Client: How does a binder grip a surface where two aspartates sit close to a proline-and-leucine patch? The target is a cupin type-2 domain-containing protein from a Marinimicrobia bacterium, and the binder is a nanobody, numbered sequentially along its chain.

Target: MKKTNITDIAPFYNIPLVEGRRIHLSGHLEIVHLALEPGGAMEAHSMPTDVFFYVLEGSGNLYVNDVQYSLGINEFIEVPKDTLRSWHNDSDFPLNLLVIKSISDQI

Starting nanobody: QVQLQESGGGLVQPGGSLRLSCAASGDVSSINVMGWYRQSPGKQRELVATITSSGKAFHVYSVKGRFTISRENAKNAWYLQMNSLKPEDTGVYYCHARLEGGRTSWGQGTQVTVSS

Backbone model:
């Protein structure tokens, strides 16, 4: 076992104001730390897996098929697979999320 | 409903300056984040700078220290002051608004050309 700080992990997703760091990947589970700086946004997209979002710090707006969900610290929501969503940090504070993806068993 | 109109583009020599303006009309109180984007020939549109409704600004690394995004609340106007311009800054510059409810609005764009 090894203790790791996210600052020691290179982001696999890195655009202005948004960084995603994969902190775990196994046959059944992917966990990503997602950081949106003030004014940052992840554009609308979908994923082939169910996704669970948990707010670690700050607050933000999740848009699911154009419906707004405002989430703050310790709030969470599951978005079904193949569902269009986006995240916006329109605040002046960092938004940090835990993103948990359930992965189907594979051969 | 927000309409955005850019102005202030033009031809300038390397090392010169330009100030871009973005005038907003319509439901301007719904604007949460304003941004400037640019598209160079043959490339995808890319972020240059953003500013939140409370005035927190961000500039991408390639323009930090040379460009400054700002706002003038009394005129519903946003600006991009561009100093020390380089040929690689050439492109079409777009004003962009992110609105309440997650919708966005784009201006028509203004051409900036930096050449000797």
């Amino acid at each position: 076992m090894k203790k790791t700080n996210i600052t020691d992990i290179a982001p696999f997703y890195n655009i202005p104001l948004v960084e995603g760091r994969r902190i775990h990947l196994s046959g059944h589970l992917e966990i990503v730390h997602l950081a949106l700086e003030p004014g940052g946004a992840m554009e609308a997209h979908s994923m082939p897996t169910d996704v669970f979002f948990y707010v670690l710090e700050g607050s933000g707006n999740l848009y699911v098929n154009d419906v707004q969900y405002s989430l703050g610290i310790n709030e969470f929501i599951e978005v079904p697979k193949d569902t269009l969503r986006s995240w916006h940090n329109d605040s002046d504070f960092p938004l940090n999320l835990l993103v948990i993806k359930s992965i189907s068993d594979q051969i | 409903q927000v309409q955005l109109q850019e102005s202030g583009g033009g031809l300038v020599q390397p090392g010169g300056s330009l100030r871009l303006s973005c005038a907003a009309s319509g439901d301007v109180s719904s604007i949460n984040v304003m941004g400037w984007y640019r598209q160079s020939p043959g490339k995808q549109r890319e972020l240059v700078a953003t500013i939140t409704s409370s005035g927190k600004a961000f500039h991408v690394y390639s323009v930090k220290g040379r460009f400054t995004i700002s706002r003038e609340n009394a005129k519903n106007a946003w600006y991009l002051q561009m100093n020390s311009l380089k040929p690689e800054d050439t492109g079409v510059y777009y004003c962009h608004a992110r609105l309440e409810g997650g919708r966005t609005s784009w201006g028509q764009g203004t051409q900036v050309t930096v050449s000797s």

Consultant: It has to satisfy charged groups and cover nonpolar ones at once. Initially, nanobody N32 and R98 meet target D90, T52 and S54 meet target D92, and L47, F58 and V60 lie against target P16. All structures and outcomes here are computed predictions, untested by experiment.

Client: In the nanobody's CDR2, S54 hydrogen-bonds to target D92 and F58 rests on target P16 and L17. Does S54G/F58I favour binding or disfavour it?

Consultant: Favours it, by prediction, so this becomes the working design. G54 only grazes D92, while I58 covers L17 and P38. Nanobody L47 reaches L17, V60 leaves P16, and the G102 backbone hydrogen-bonds to target Y63. Glycine may ease the loop's turn, but neither mutation is isolated.

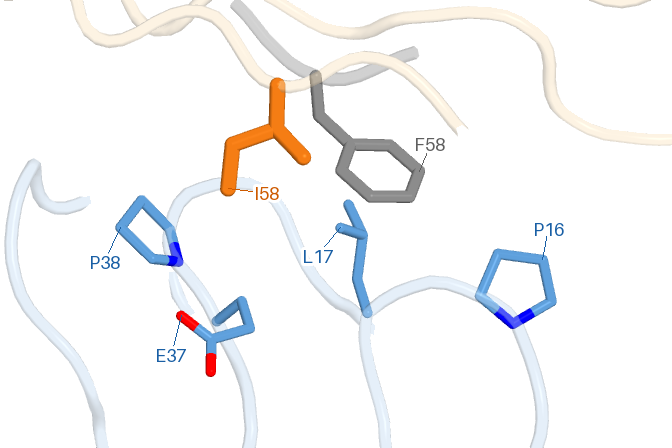
F58I near target P16, L17, E37 and P38, with the old side chain gray, the new one orange and target residues blue. Each close-up shows one of several predicted models, with close polar atoms joined by dashes; a bond that most other predictions lack is treated as absent in the text.

Client: Nanobody G55 skims target D92, and I58 contacts target L17 and P38. Predict the consequence of G55R/I58L for engagement.

Consultant: Probably weaker engagement, so the working design stays. R55 forms no salt bridge with D92, and L58 keeps the same partners. The contacts don't explain the decline.

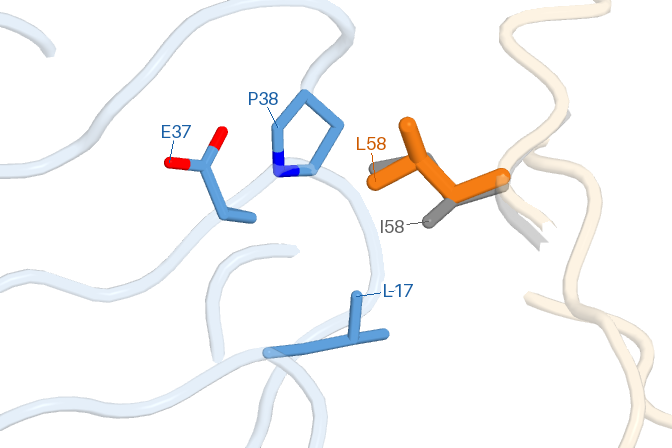
I58L beside target L17, E37 and P38.

Client: G54 grazes target D92, and G101 in CDR3 brushes target Y63 and Q68. What consequence does G54S/G101K have?

Consultant: Predicted binding becomes much weaker. S54 regains its hydrogen bond, and K101 merely brushes Y63, D66 and Q68. Nanobody V60 picks up target P16 and R98 picks up A41, but G102 loses its bond to Y63. Either loop may miss its glycine's flexibility.

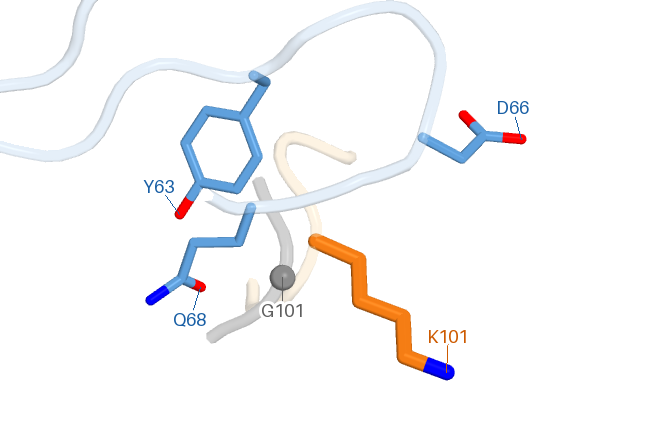
G101K near target Y63, D66 and Q68.

Client: Nanobody R98 salt-bridges target D90, hydrogen-bonds to the G39 and G40 backbone and leans on H88; G101 skims target Y63 and Q68. True or false: with R98Y/G101T, the nanobody binds less well.

Consultant: True, it is predicted to bind far less well, with no reliable placement on the target. Tyrosine lacks arginine's charge and multiple hydrogen-bond donors, a plausible cause, though T101 may contribute.

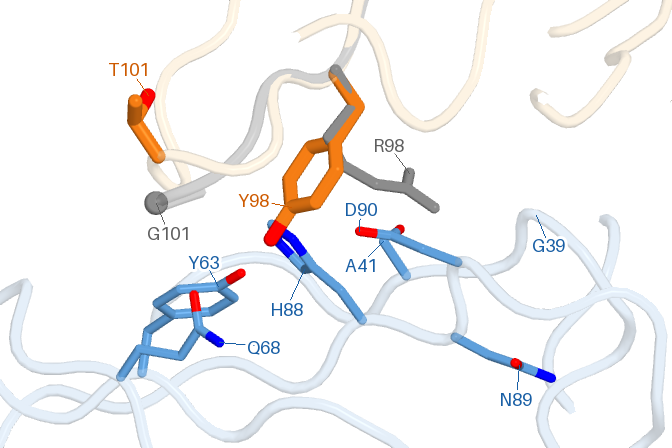
R98Y/G101T laid onto the earlier pose, with target G39, Y63, H88 and D90.

Client: G101 lightly touches target Y63 and Q68, and the G102 backbone bonds to Y63. Is binding lost with G101V/G102R?

Consultant: Yes, predicted binding declines sharply, and no convincing complex emerges. Glycines allow backbone angles that other residues resist, and CDR3 may need those here.

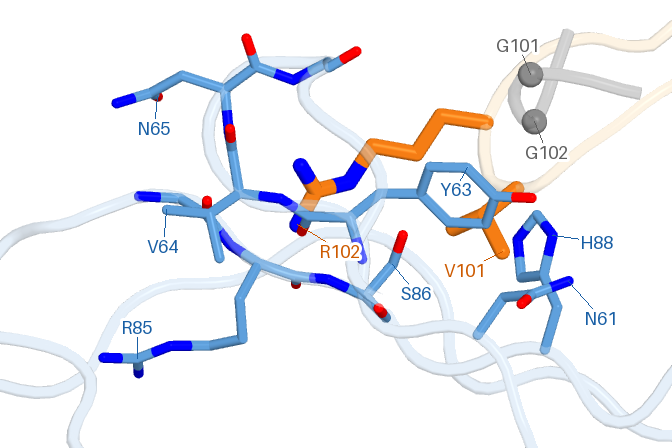
G101V/G102R overlaid on the earlier pose, near target Y63, D66 and H88.

Client: V33 in CDR1 sits against target G39 and D90, and G55 grazes target D92. Does V33H/G55Y help or hinder?

Consultant: It hinders greatly in the model, leaving the binding arrangement uncertain. Histidine may crowd a space that fits valine, or tyrosine may disturb CDR2.

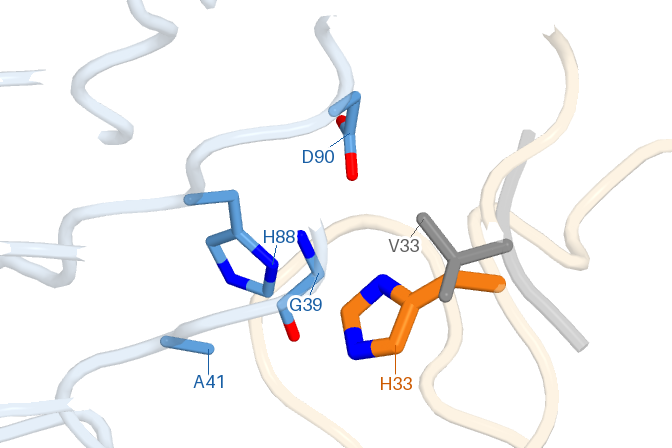
V33H beside target G39, A41, H88 and D90.

Client: Nanobody N32 contacts and hydrogen-bonds to target D90, while T52 touches target P38 and bonds to D92. What do you predict for N32K/T52S?

Consultant: Probably much weaker engagement, with no dependable pose. Serine keeps the hydroxyl but drops a methyl group that may brace against P38. Lysine's share is unknown.

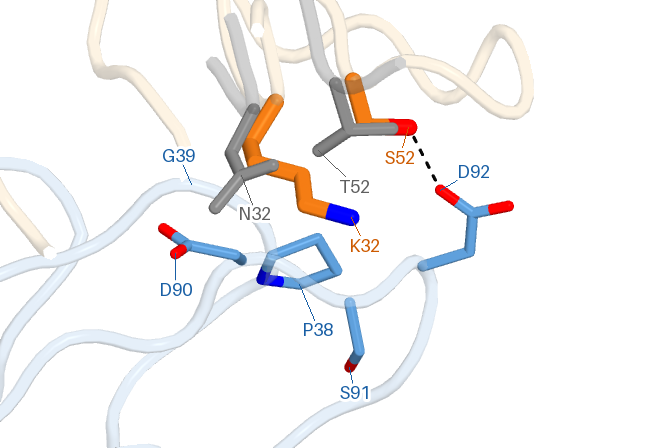
N32K/T52S near target P38, D90 and D92.

Client: N32 bonds to target D90, and I58 lies on target L17 and P38. What does N32R/I58F do to binding?

Consultant: Predicted binding becomes stronger, and this is the new working design. R32 rests against D90 without the hydrogen bond. F58 returns to P16 and L17, nanobody V60 regains P16, and L47 lets go of L17. A positive charge near the aspartates may help, as may the ring's broad coverage of proline.

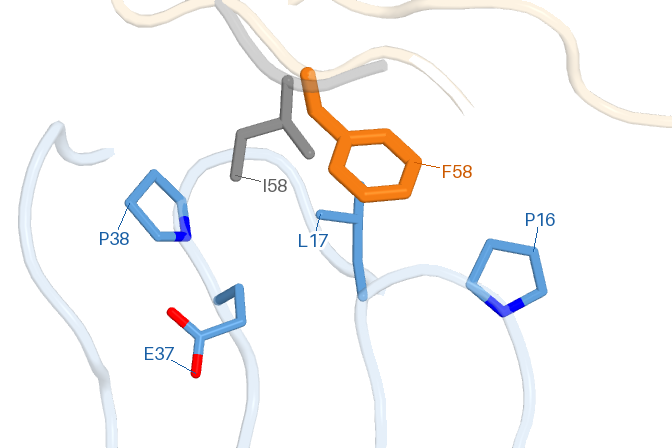
I58F with target P16, L17, E37 and P38.

Client: T52 touches target P38 and bonds to D92; F58 covers target P16 and L17. True or false: T52I/F58L binds less well than the working design.

Consultant: True, far less well by prediction, and it finds no trustworthy pose. Isoleucine cannot hydrogen-bond to D92 through its side chain, and leucine offers less surface than phenylalanine. Either could matter.

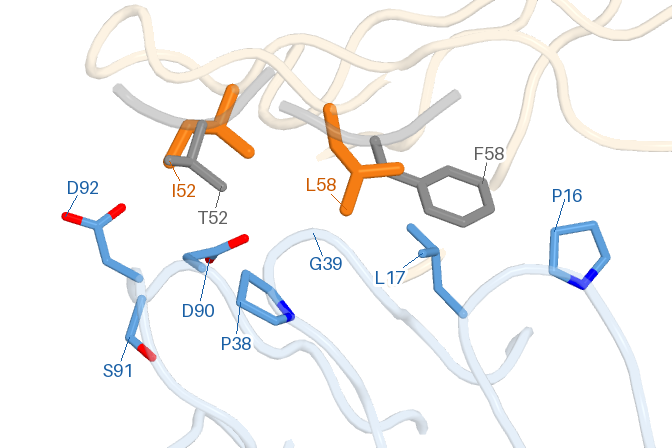
T52I/F58L near target P16, L17, P38 and D92.

Client: G54 skims target D92, and nanobody A57 has no stable target contact. Is binding lost with G54S/A57T?

Consultant: Yes, expected binding falls steeply. S54 bonds to D92 again, and T57 still makes no lasting contact. The contacts don't account for this; the cost may lie in CDR2's shape.

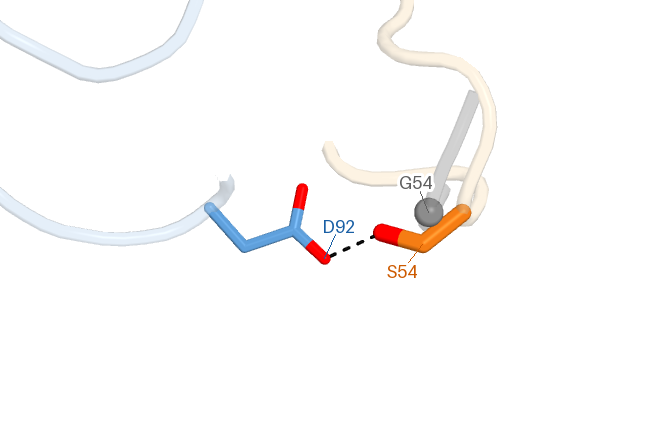
G54S beside target D92.

Client: R98 engages target G39, G40, H88 and D90, while G102 now only brushes target Y63 and H88. Does R98D/G102L favour binding or disfavour it?

Consultant: Strongly disfavours it in the model, with no credible docking. Aspartate would put a negative charge where D90 had a positive partner, and leucine may constrain CDR3.

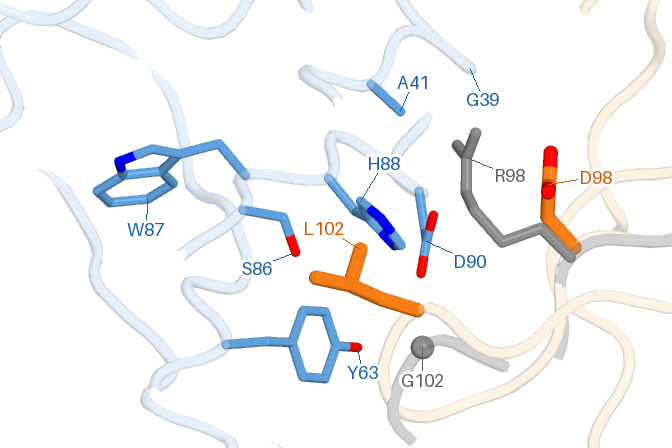
R98D/G102L placed on the earlier pose, with target G39, Y63, H88 and D90.

Client: T52 meets target P38 and bonds to D92, and F58 rests on target P16 and L17. Predict the effect of T52V/F58W.

Consultant: Probably far weaker engagement. V52 touches P38 and D92 but loses the hydrogen bond. W58 keeps P16 and L17, while nanobody V60 slips off P16. Valine resembles threonine in shape, so the missing hydroxyl is a suspect, as is tryptophan's bulk.

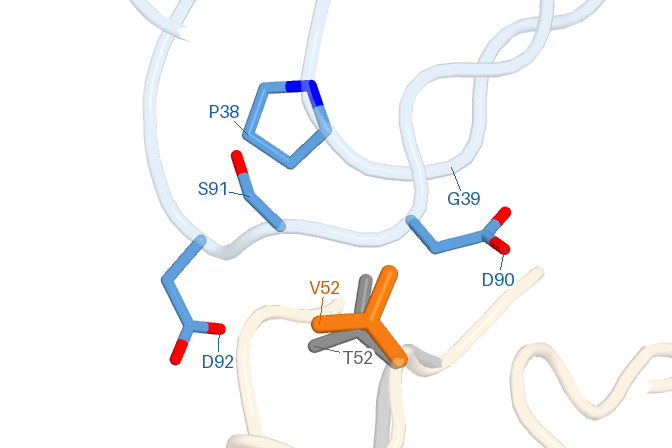
T52V near target P38, D90 and D92.

Client: R32 lies against target D90, and F58 against target P16 and L17. What follows from R32I/F58W?

Consultant: Modelled binding becomes much weaker, and the pose is unresolved. Isoleucine puts a nonpolar group beside an aspartate, and tryptophan may again be too large.

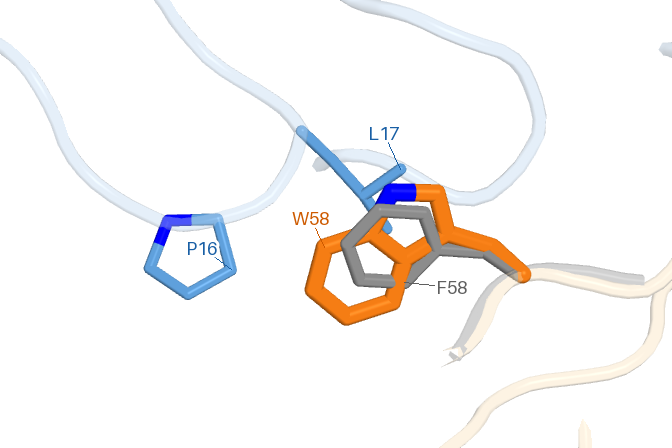
F58W overlaid on the earlier pose, beside target P16 and L17.

Client: A57 has no steady partner, while R98 holds target D90, H88 and the G39 and G40 backbone. True or false: A57K/R98F binds less well.

Consultant: True, predicted binding is far poorer, without a reliable complex. Phenylalanine could lie against H88 but supplies neither salt bridge nor hydrogen bonds. K57's effect can't be separated.

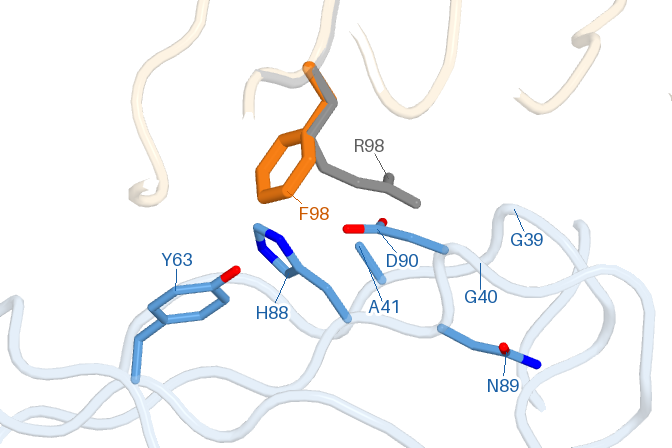
R98F laid onto the earlier pose, with target G39, G40, H88 and D90.

Client: G54 grazes target D92, and nanobody K56 lies along target P38 and D92. Is binding lost with G54S/K56R?

Consultant: Yes, it is predicted to decline greatly. S54 bonds to D92, and R56 keeps P38 while bonding to D92's backbone, so added hydrogen bonds are no guarantee. Every mutant restoring S54 fares badly, which suggests the loop prefers glycine, although each carries a second mutation.

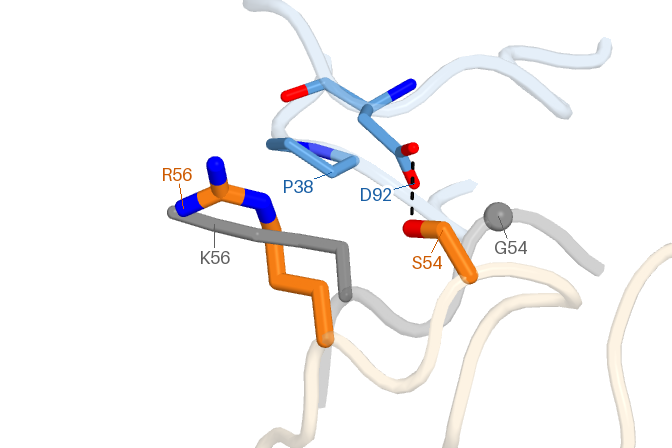
G54S/K56R beside target P38 and D92.

Client: V33 contacts target G39 and D90, and R98 engages target G39, G40, H88 and D90. Is V33Q/R98L favourable or unfavourable?

Consultant: Highly unfavourable by prediction, with no settled pose. Leucine cannot replace arginine's polar bonds, and glutamine may fit valine's space poorly.

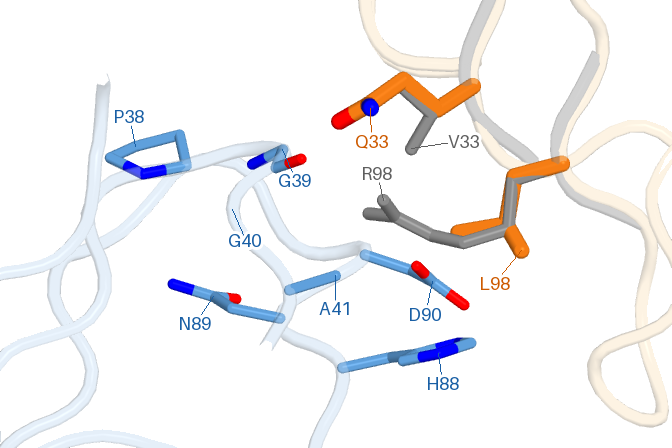
V33Q/R98L placed on the earlier pose, near target G39, G40, H88 and D90.

Client: Which design comes out best overall?

Consultant: The working design, which differs from the start by N32R/S54G, position 58 having returned to phenylalanine. It is predicted to bind far better than the starting nanobody, with moderate confidence in the interface.

Final nanobody: QVQLQESGGGLVQPGGSLRLSCAASGDVSSIRVMGWYRQSPGKQRELVATITSGGKAFHVYSVKGRFTISRENAKNAWYLQMNSLKPEDTGVYYCHARLEGGRTSWGQGTQVTVSS

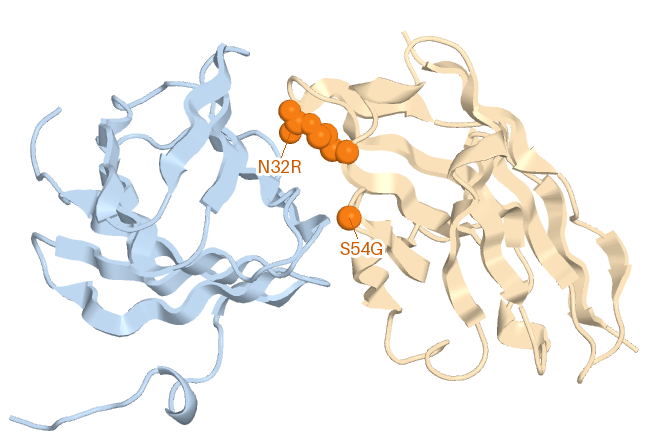
The final complex, with the target pale blue, the nanobody pale orange and side chains that differ from the start as orange spheres.

Client: So what does this target want from a binder?

Consultant: The predictions favour arginine at nanobody position 98, pairing with target D90 and the G39 and G40 backbone, flanked by R32 and a compact V33. At target P38 and D92, they favour T52, with both hydroxyl and methyl, alongside K56 and a flexible G54. Target P16 and L17 suit F58, supported by L47 and V60, though isoleucine at 58 also appears in an improved mutant.

Since the mutations come in pairs, individual preferences remain inferences. The predictions argue against replacing R98 or T52, enlarging V33, putting tryptophan at 58, or adding side chains at glycines 54, 55, 101 and 102, even where that offers another hydrogen bond.